The target is a bacterial thioredoxin.

Target sequence: MSHAIPKVTDAEFPGMVLGGGRPSVVDFWATWCAPCRQLDGILEEMARSYEGKISFYKVDVNESAGTASRYAVRSIPTLLFFDGGEVVDQAVGAISREDIEEKLRQLAAGG

Starting antibody Fv, numbered sequentially along each chain: VH: QVQLVQSGAEVRKPGASVKVSCKASGDSFSEHLMSWVRQAPGQGLEWMGSIVAKYDWTAYAQKFQGRVTITADESTSTAYMELSSLRSEDTAIYYCARNDKDNNVLDSWGKGTLVTVSS VL: DIQMTQSPSTLSASIGDRVTITCRASEGIIDWLAWYQQKPGKAPKLLIYKASSLQSGAPSRFSGSGSGTDFTLTISSLQPDDFATYYCQQTFTVVLTFGGGTKLEIK

The predicted pose of the binder on its target:
């Protein structure tokens, strides 16, 4: 079935992402961002592959400006990789399937 | 097709500020990224920043962070770029351009506004 | 920000020549790469989007290729109207960046 990556608001972010207990990937995006839409398809496939191992979330930079500001997200798309409540990696422009897969392998091994 | 009409040439002294306008007509304004690109004499193109008027969402090139402010007025379909603490190196043509929604390319450009900074 | 390195900075060529201009991104951008043509006193004009798609109205002698970090603009047979400056630009992030430009001059 469809595996849509859930949106996370400023209010939900601490509990879901920082307190979730699993490594996670957060996609910072906006509806008007054309390359963000291309990344969505890649990330949905990866979320299926890592079900139960890595949690995937989306943060809309307009709706959740507090979270975007907290992590100094200046551009989109941006992927932040979390483990143990801390940012352990990021990807801006490193969006090939192969590059994302390598970062996910590293994240899953750490966590 | 969108037309982008820019304000006229400006002359400023070092240390001053300048504000250039870009009025869009034709297509929807508020949901597009509107970009500002400058070009000093004999030099290349430099993207300065962009705005999405509907969300007042902005991004800036690192080089201009802290000196450039981009704003928009949805009611007049007008974007503005203000550059402060002007130096002679800021003498350039300042273009506005609209990012297309599908490919994020600058497919519509204003004619440019010459800003001259001299003592 | 993603840096774009364009080469050569100046290229001399004759009418009828096949011309190539290259552009390299500091990070992978898939195919989110545009090429612009600019003539003196004019705003830039979009030629190629998404690395290889020809903009409507652009002459078919222009083509683009590449993906990831390495990209090429080709003019198959140079015409008098093609003497201009060409810029690449990554369009993957909303923080856009241009290459330094290539001035194409008549030999």

Every structure and binding effect described here is a computed prediction, not a measurement.

## Design 1: light-chain Phe92→Arg

Light-chain Phe92, in CDR-L3, rests against target Pro35, Pro77 and Gly93. If we introduce arginine, we see far looser predicted binding than with the starting design, our current lead. The variant cannot be placed reliably on the target. A charged side chain probably suits this largely nonpolar patch poorly.

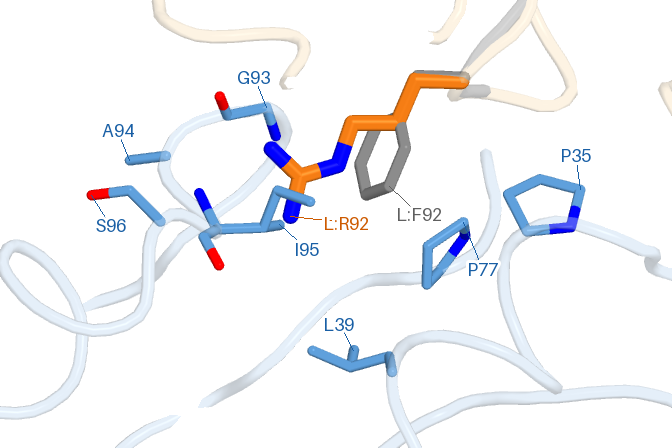
Light-chain Phe92→Arg overlaid on the lead's pose, with the old side chain gray, the new one orange, and target residues including Pro35, Pro77 and Gly93 blue. Only one of the repeated predictions is pictured each time, with dashes for its possible hydrogen bonds; a bond that most other predictions lack is treated as absent in the text.

## Design 2: light-chain Thr91→Ser

Light-chain Thr91, in CDR-L3, only grazes target Pro35. Examining the serine variant, we find predicted binding about level with the current lead, which stays. Serine grazes the same proline, and light-chain Gly28 gains a backbone hydrogen bond to target Ala94. Threonine's methyl group seems to contribute little.

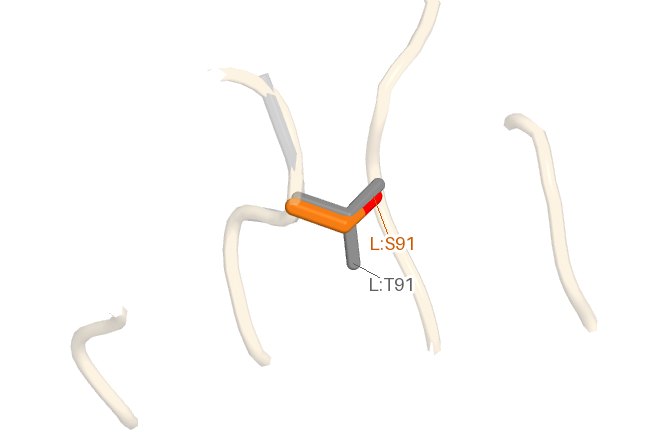
A close-up of light-chain Thr91→Ser.

## Design 3: heavy-chain Val52→Leu

Heavy-chain Val52, in CDR-H2, sits against target Trp32. The computed effect of leucine is strongly unfavorable for binding. No dependable bound arrangement emerges, perhaps because there is no room for a longer side chain beside the tryptophan.

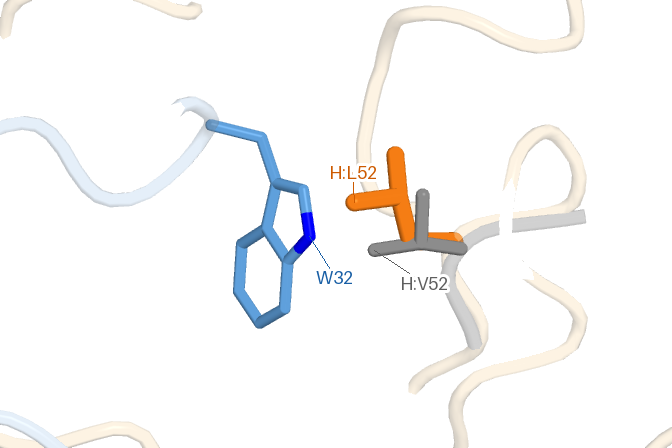
Heavy-chain Val52→Leu overlaid on the lead's pose, with target Trp32.

## Design 4: heavy-chain Tyr55→Thr

Heavy-chain Tyr55, also in CDR-H2, lies against target Trp32 and Asn62. The outcome of substituting threonine is a large loss in predicted engagement. The complex becomes too uncertain to read contacts from, but threonine may be too short to replace the aromatic ring.

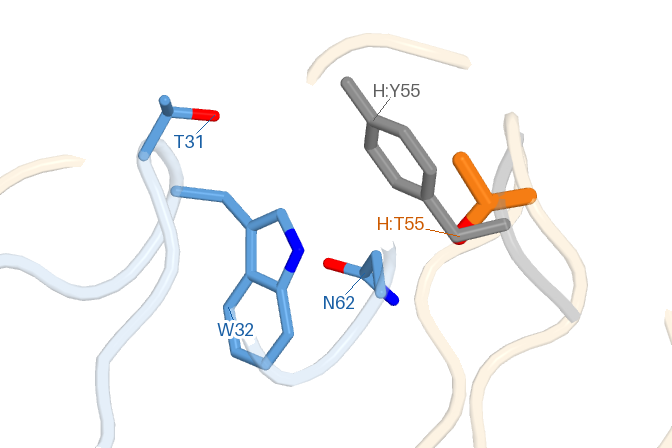
Heavy-chain Tyr55→Thr overlaid on the lead's pose, with target Thr31, Trp32 and Asn62.

## Design 5: heavy-chain Asp102→Gly

Heavy-chain Asp102, in CDR-H3, brushes the target's helix at Ala34 and Arg37. If we put glycine here, predicted binding is far looser, with no trustworthy placement on the target. Such faint contacts do not explain the loss; glycine may make the loop too flexible.

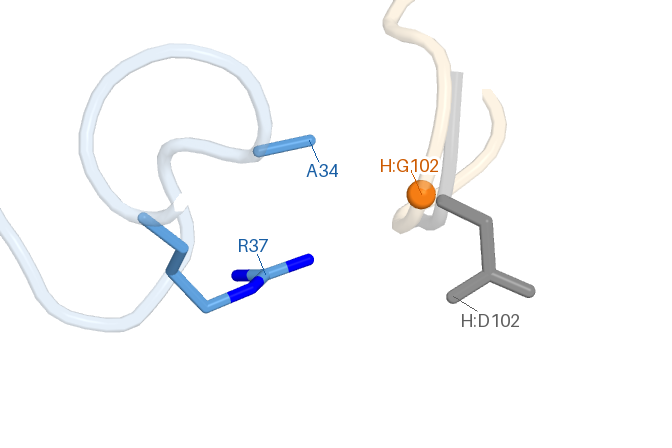
Heavy-chain Asp102→Gly overlaid on the lead's pose, with target Ala34 and Arg37.

## Design 6: light-chain Ile30→Leu

Light-chain Ile30, in CDR-L1, makes only glancing contact with target Gln38 and Ile95. When we examine the leucine variant, the result is a predicted gain over the current lead. Leucine settles against target Ser96, suggesting that moving the branch point outward improves the fit. This design becomes the current lead.

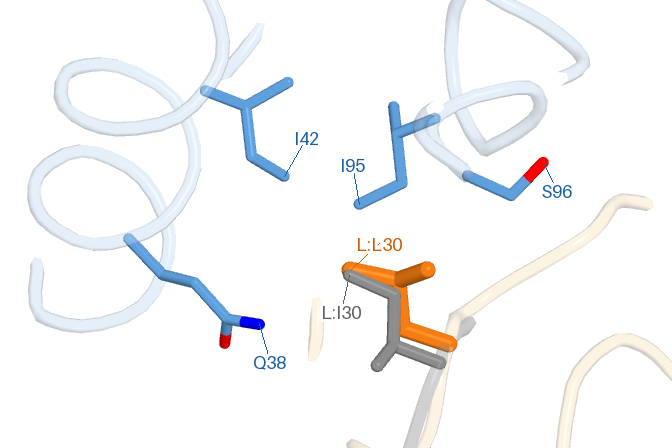
Light-chain Ile30→Leu with target Gln38, Ile42, Ile95 and Ser96.

## Design 7: light-chain Leu30→Met

The new light-chain Leu30 leans on target Ser96. The modelled effect of methionine is roughly neutral for binding. It only skims target Gln38 and Ile95, much as isoleucine does, so contacts alone do not explain why it matches leucine. Leucine stays.

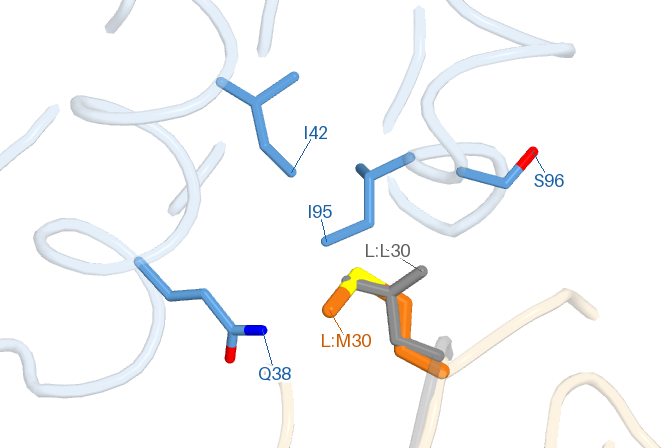
Light-chain Leu30→Met with target Gln38, Ile42, Ile95 and Ser96.

## Design 8: light-chain Gly28→Ser

Light-chain Gly28, in CDR-L1, just reaches target Ala94. With serine, the outcome for engagement is a predicted loss. Serine brushes target Gly93 through Ser96, plus Asp99, without a firm contact. Its hydroxyl may be partly shielded from water without gaining a partner.

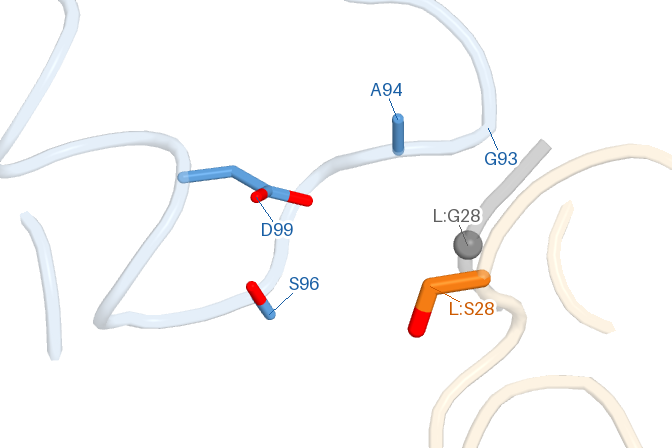
Light-chain Gly28→Ser with target Gly93, Ala94, Ser96 and Asp99.

## Design 9: light-chain Gly28→Leu

If we instead introduce leucine at light-chain Gly28, on the fringe of target Ala94, predicted binding holds about steady. Leucine meets Ala94 through both packing and a backbone hydrogen bond, and light-chain Leu30 also gains contact with that alanine. There appears to be room for a side chain, but the added contacts bring no clear advantage, and glycine stays.

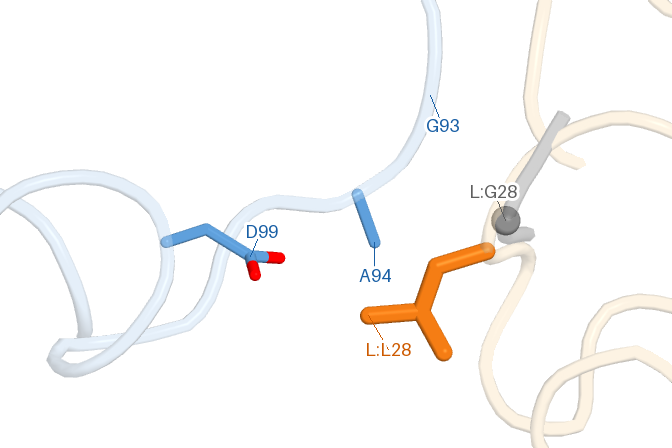
Light-chain Gly28→Leu with target Gly93, Ala94 and Asp99.

## Design 10: heavy-chain Asn103→Gly

Heavy-chain Asn103, in CDR-H3, lightly touches target Ala34. Examining the glycine variant, we find a loss in predicted binding relative to the current lead. The light touch persists, so the cause may lie in loop shape or flexibility.

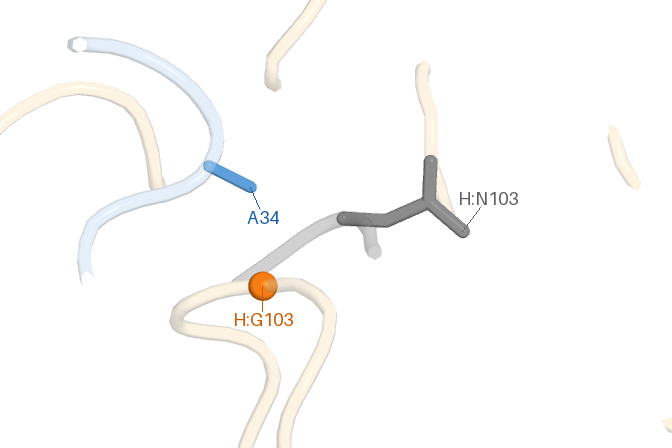
Heavy-chain Asn103→Gly with target Ala34.

## Design 11: light-chain Val94→Leu

Light-chain Val94, in CDR-L3, nestles among target Trp32, Ser75 and Ile76, and its backbone hydrogen-bonds to that of Ile76. The predicted effect of leucine is strongly unfavorable. It still meets Trp32 and Ile76 but loses Ser75 and the hydrogen bond, while light-chain Leu30 picks up target Gln38. The extra length probably pushes the two backbones apart.

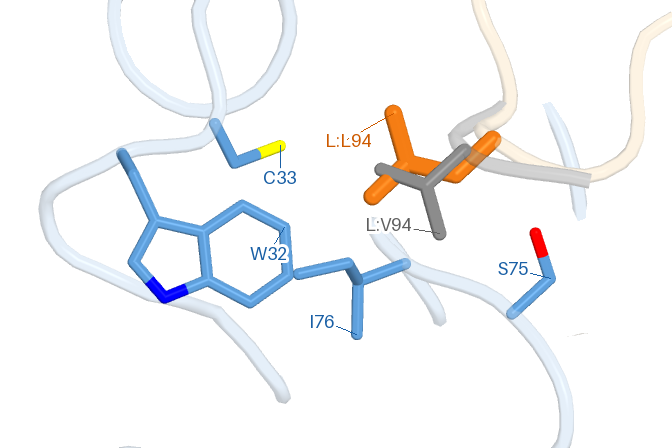
Light-chain Val94→Leu with target Trp32, Cys33, Ser75 and Ile76.

## Design 12: heavy-chain Tyr55→Phe

Phenylalanine removes only the hydroxyl from heavy-chain Tyr55, which contacts target Trp32 and Asn62. The outcome is a large loss in computed engagement. The ring keeps both contacts, though light-chain Val94 slips off target Ser75. The hydroxyl seems to matter, for reasons the contacts do not reveal.

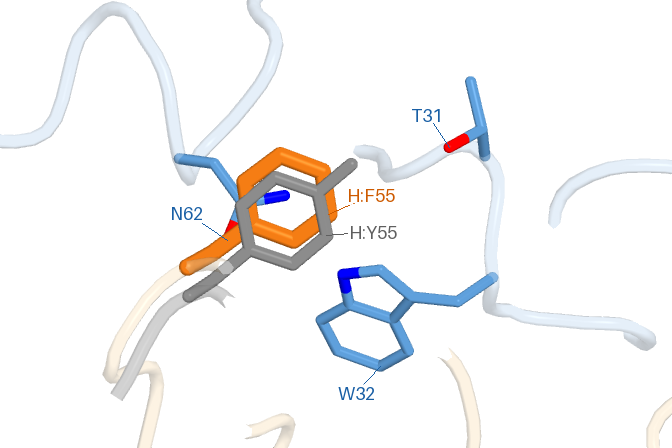
Heavy-chain Tyr55→Phe with target Thr31, Trp32 and Asn62.

## Design 13: light-chain Val95→Gln

In the current lead, light-chain Val95 of CDR-L3 rests on target Ser75 and hydrogen-bonds to it through the valine's backbone. If we introduce glutamine, we see looser predicted binding. Glutamine still touches Ser75, but the hydrogen bond disappears, as does light-chain Val94's contact with that serine. Compact, beta-branched valine may hold this stretch in place better.

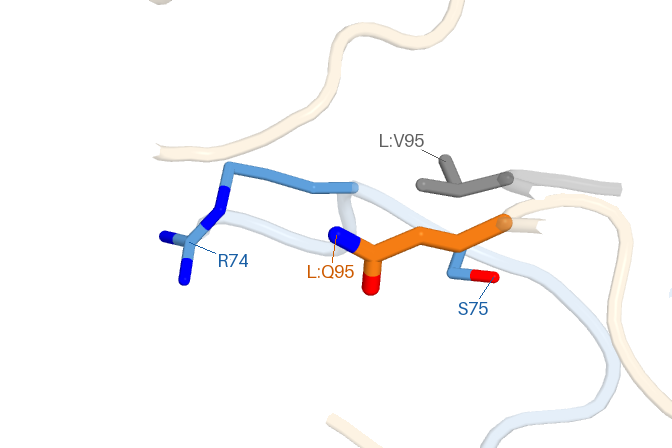
Light-chain Val95→Gln with target Arg74 and Ser75.

## Design 14: heavy-chain Tyr55→Asp

Aspartate replaces heavy-chain Tyr55 with a short, charged side chain beside target Trp32 and Asn62. We examine binding, and the result is a predicted loss against the current lead. Aspartate keeps the Asn62 contact and trades packing against Trp32 for a hydrogen bond to it. That bond may explain why the loss is milder than with threonine or phenylalanine.

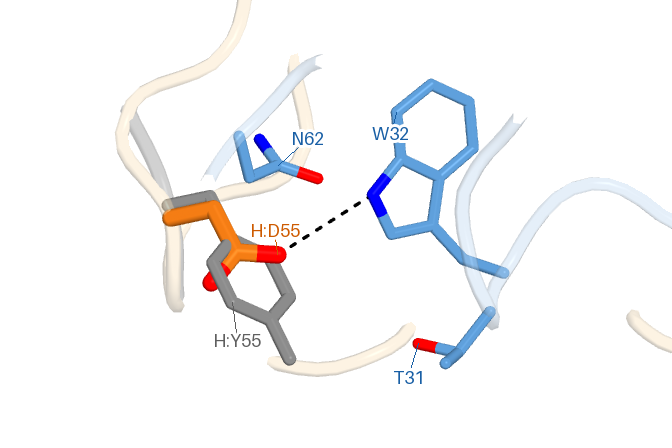
Heavy-chain Tyr55→Asp with target Thr31, Trp32 and Asn62.

## Design 15: light-chain Phe92→Met

Light-chain Phe92 covers target Pro35, Pro77 and Gly93. The predicted effect of methionine is favorable for binding. It gives up the prolines, keeps Gly93, and adds packing and a backbone-to-backbone hydrogen bond with target Ala94.

Nearby, light-chain Thr93 meets target Val92, and light-chain Val94 meets target Cys33. Light-chain Trp32 gains contact with target Ala94 but loses its hydrogen bond to target Gln38. A side chain that is flexible yet still nonpolar probably lets the loop settle closer. This design becomes the current lead.

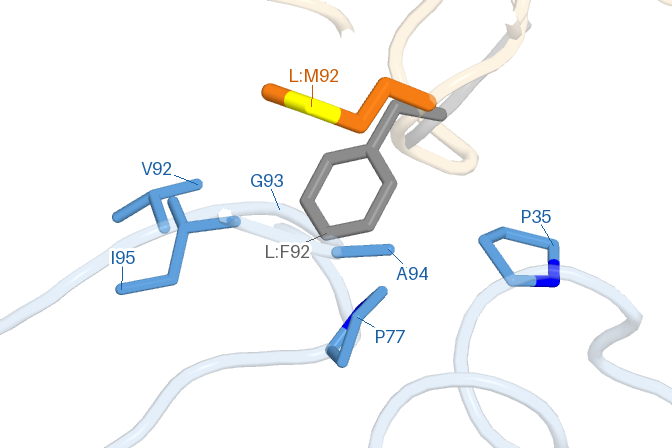
Light-chain Phe92→Met with target residues including Pro35, Pro77, Gly93 and Ala94.

## Design 16: light-chain Thr91→Pro

Light-chain Thr91 still only skims target Pro35. With proline, the outcome is essentially no change in predicted engagement, so threonine stays. Proline keeps the faint contact, light-chain Val94 exchanges target Cys33 for target Trp32, and light-chain Val95 loses its hydrogen bond to target Ser75. These shifts may roughly cancel.

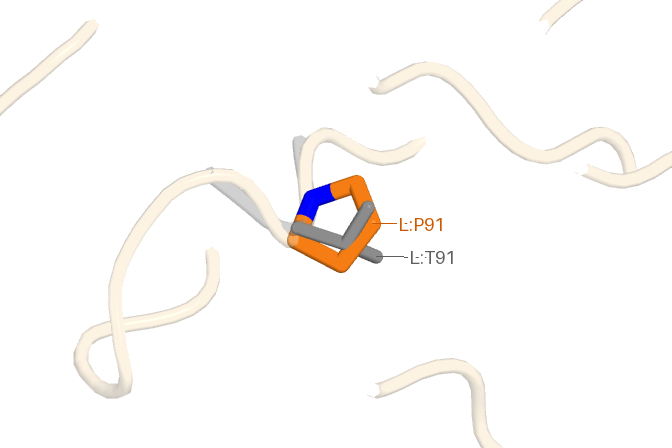
A close-up of light-chain Thr91→Pro.

## What this target wants

The best design is light-chain Ile30→Leu + Phe92→Met, predicted to bind far better than the starting antibody.

Final sequence: VH: QVQLVQSGAEVRKPGASVKVSCKASGDSFSEHLMSWVRQAPGQGLEWMGSIVAKYDWTAYAQKFQGRVTITADESTSTAYMELSSLRSEDTAIYYCARNDKDNNVLDSWGKGTLVTVSS VL: DIQMTQSPSTLSASIGDRVTITCRASEGILDWLAWYQQKPGKAPKLLIYKASSLQSGAPSRFSGSGSGTDFTLTISSLQPDDFATYYCQQTMTVVLTFGGGTKLEIK

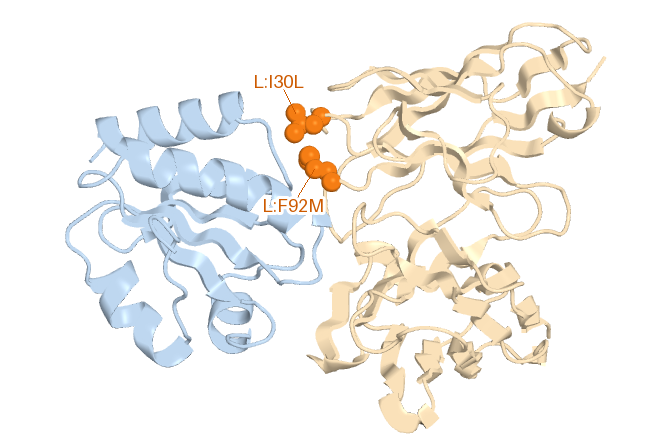
The final complex, with the target pale blue, the binder pale orange, and light-chain Ile30→Leu + Phe92→Met as orange spheres.

The predictions favor preserving the cradle that heavy-chain Leu33, Val52, Tyr55 and Trp57 form around target Trp32. Of these, position 52 prefers compact valine to leucine, and position 55 appears to need both ring and hydroxyl; the other two are untested. Also untested are the polar anchors, including light-chain Asp1's salt bridge to target Arg74 and heavy-chain Lys101's backbone hydrogen bond to target Arg37.

Along the target's loops, the predictions favor nonpolar side chains that let backbones pair. On the light chain, that means flexible Met92 beside target Gly93 and Ala94, and small, branched Val94 and Val95 along target Ser75 and Ile76. Light-chain position 30 does about equally well with leucine or methionine, and position 91 tolerates serine or proline.

The predictions argue against arginine at light-chain 92, serine at light-chain 28 and longer side chains at light-chain 94 and 95. They also disfavor glycine at heavy-chain 102 and 103, however little those positions touch the target.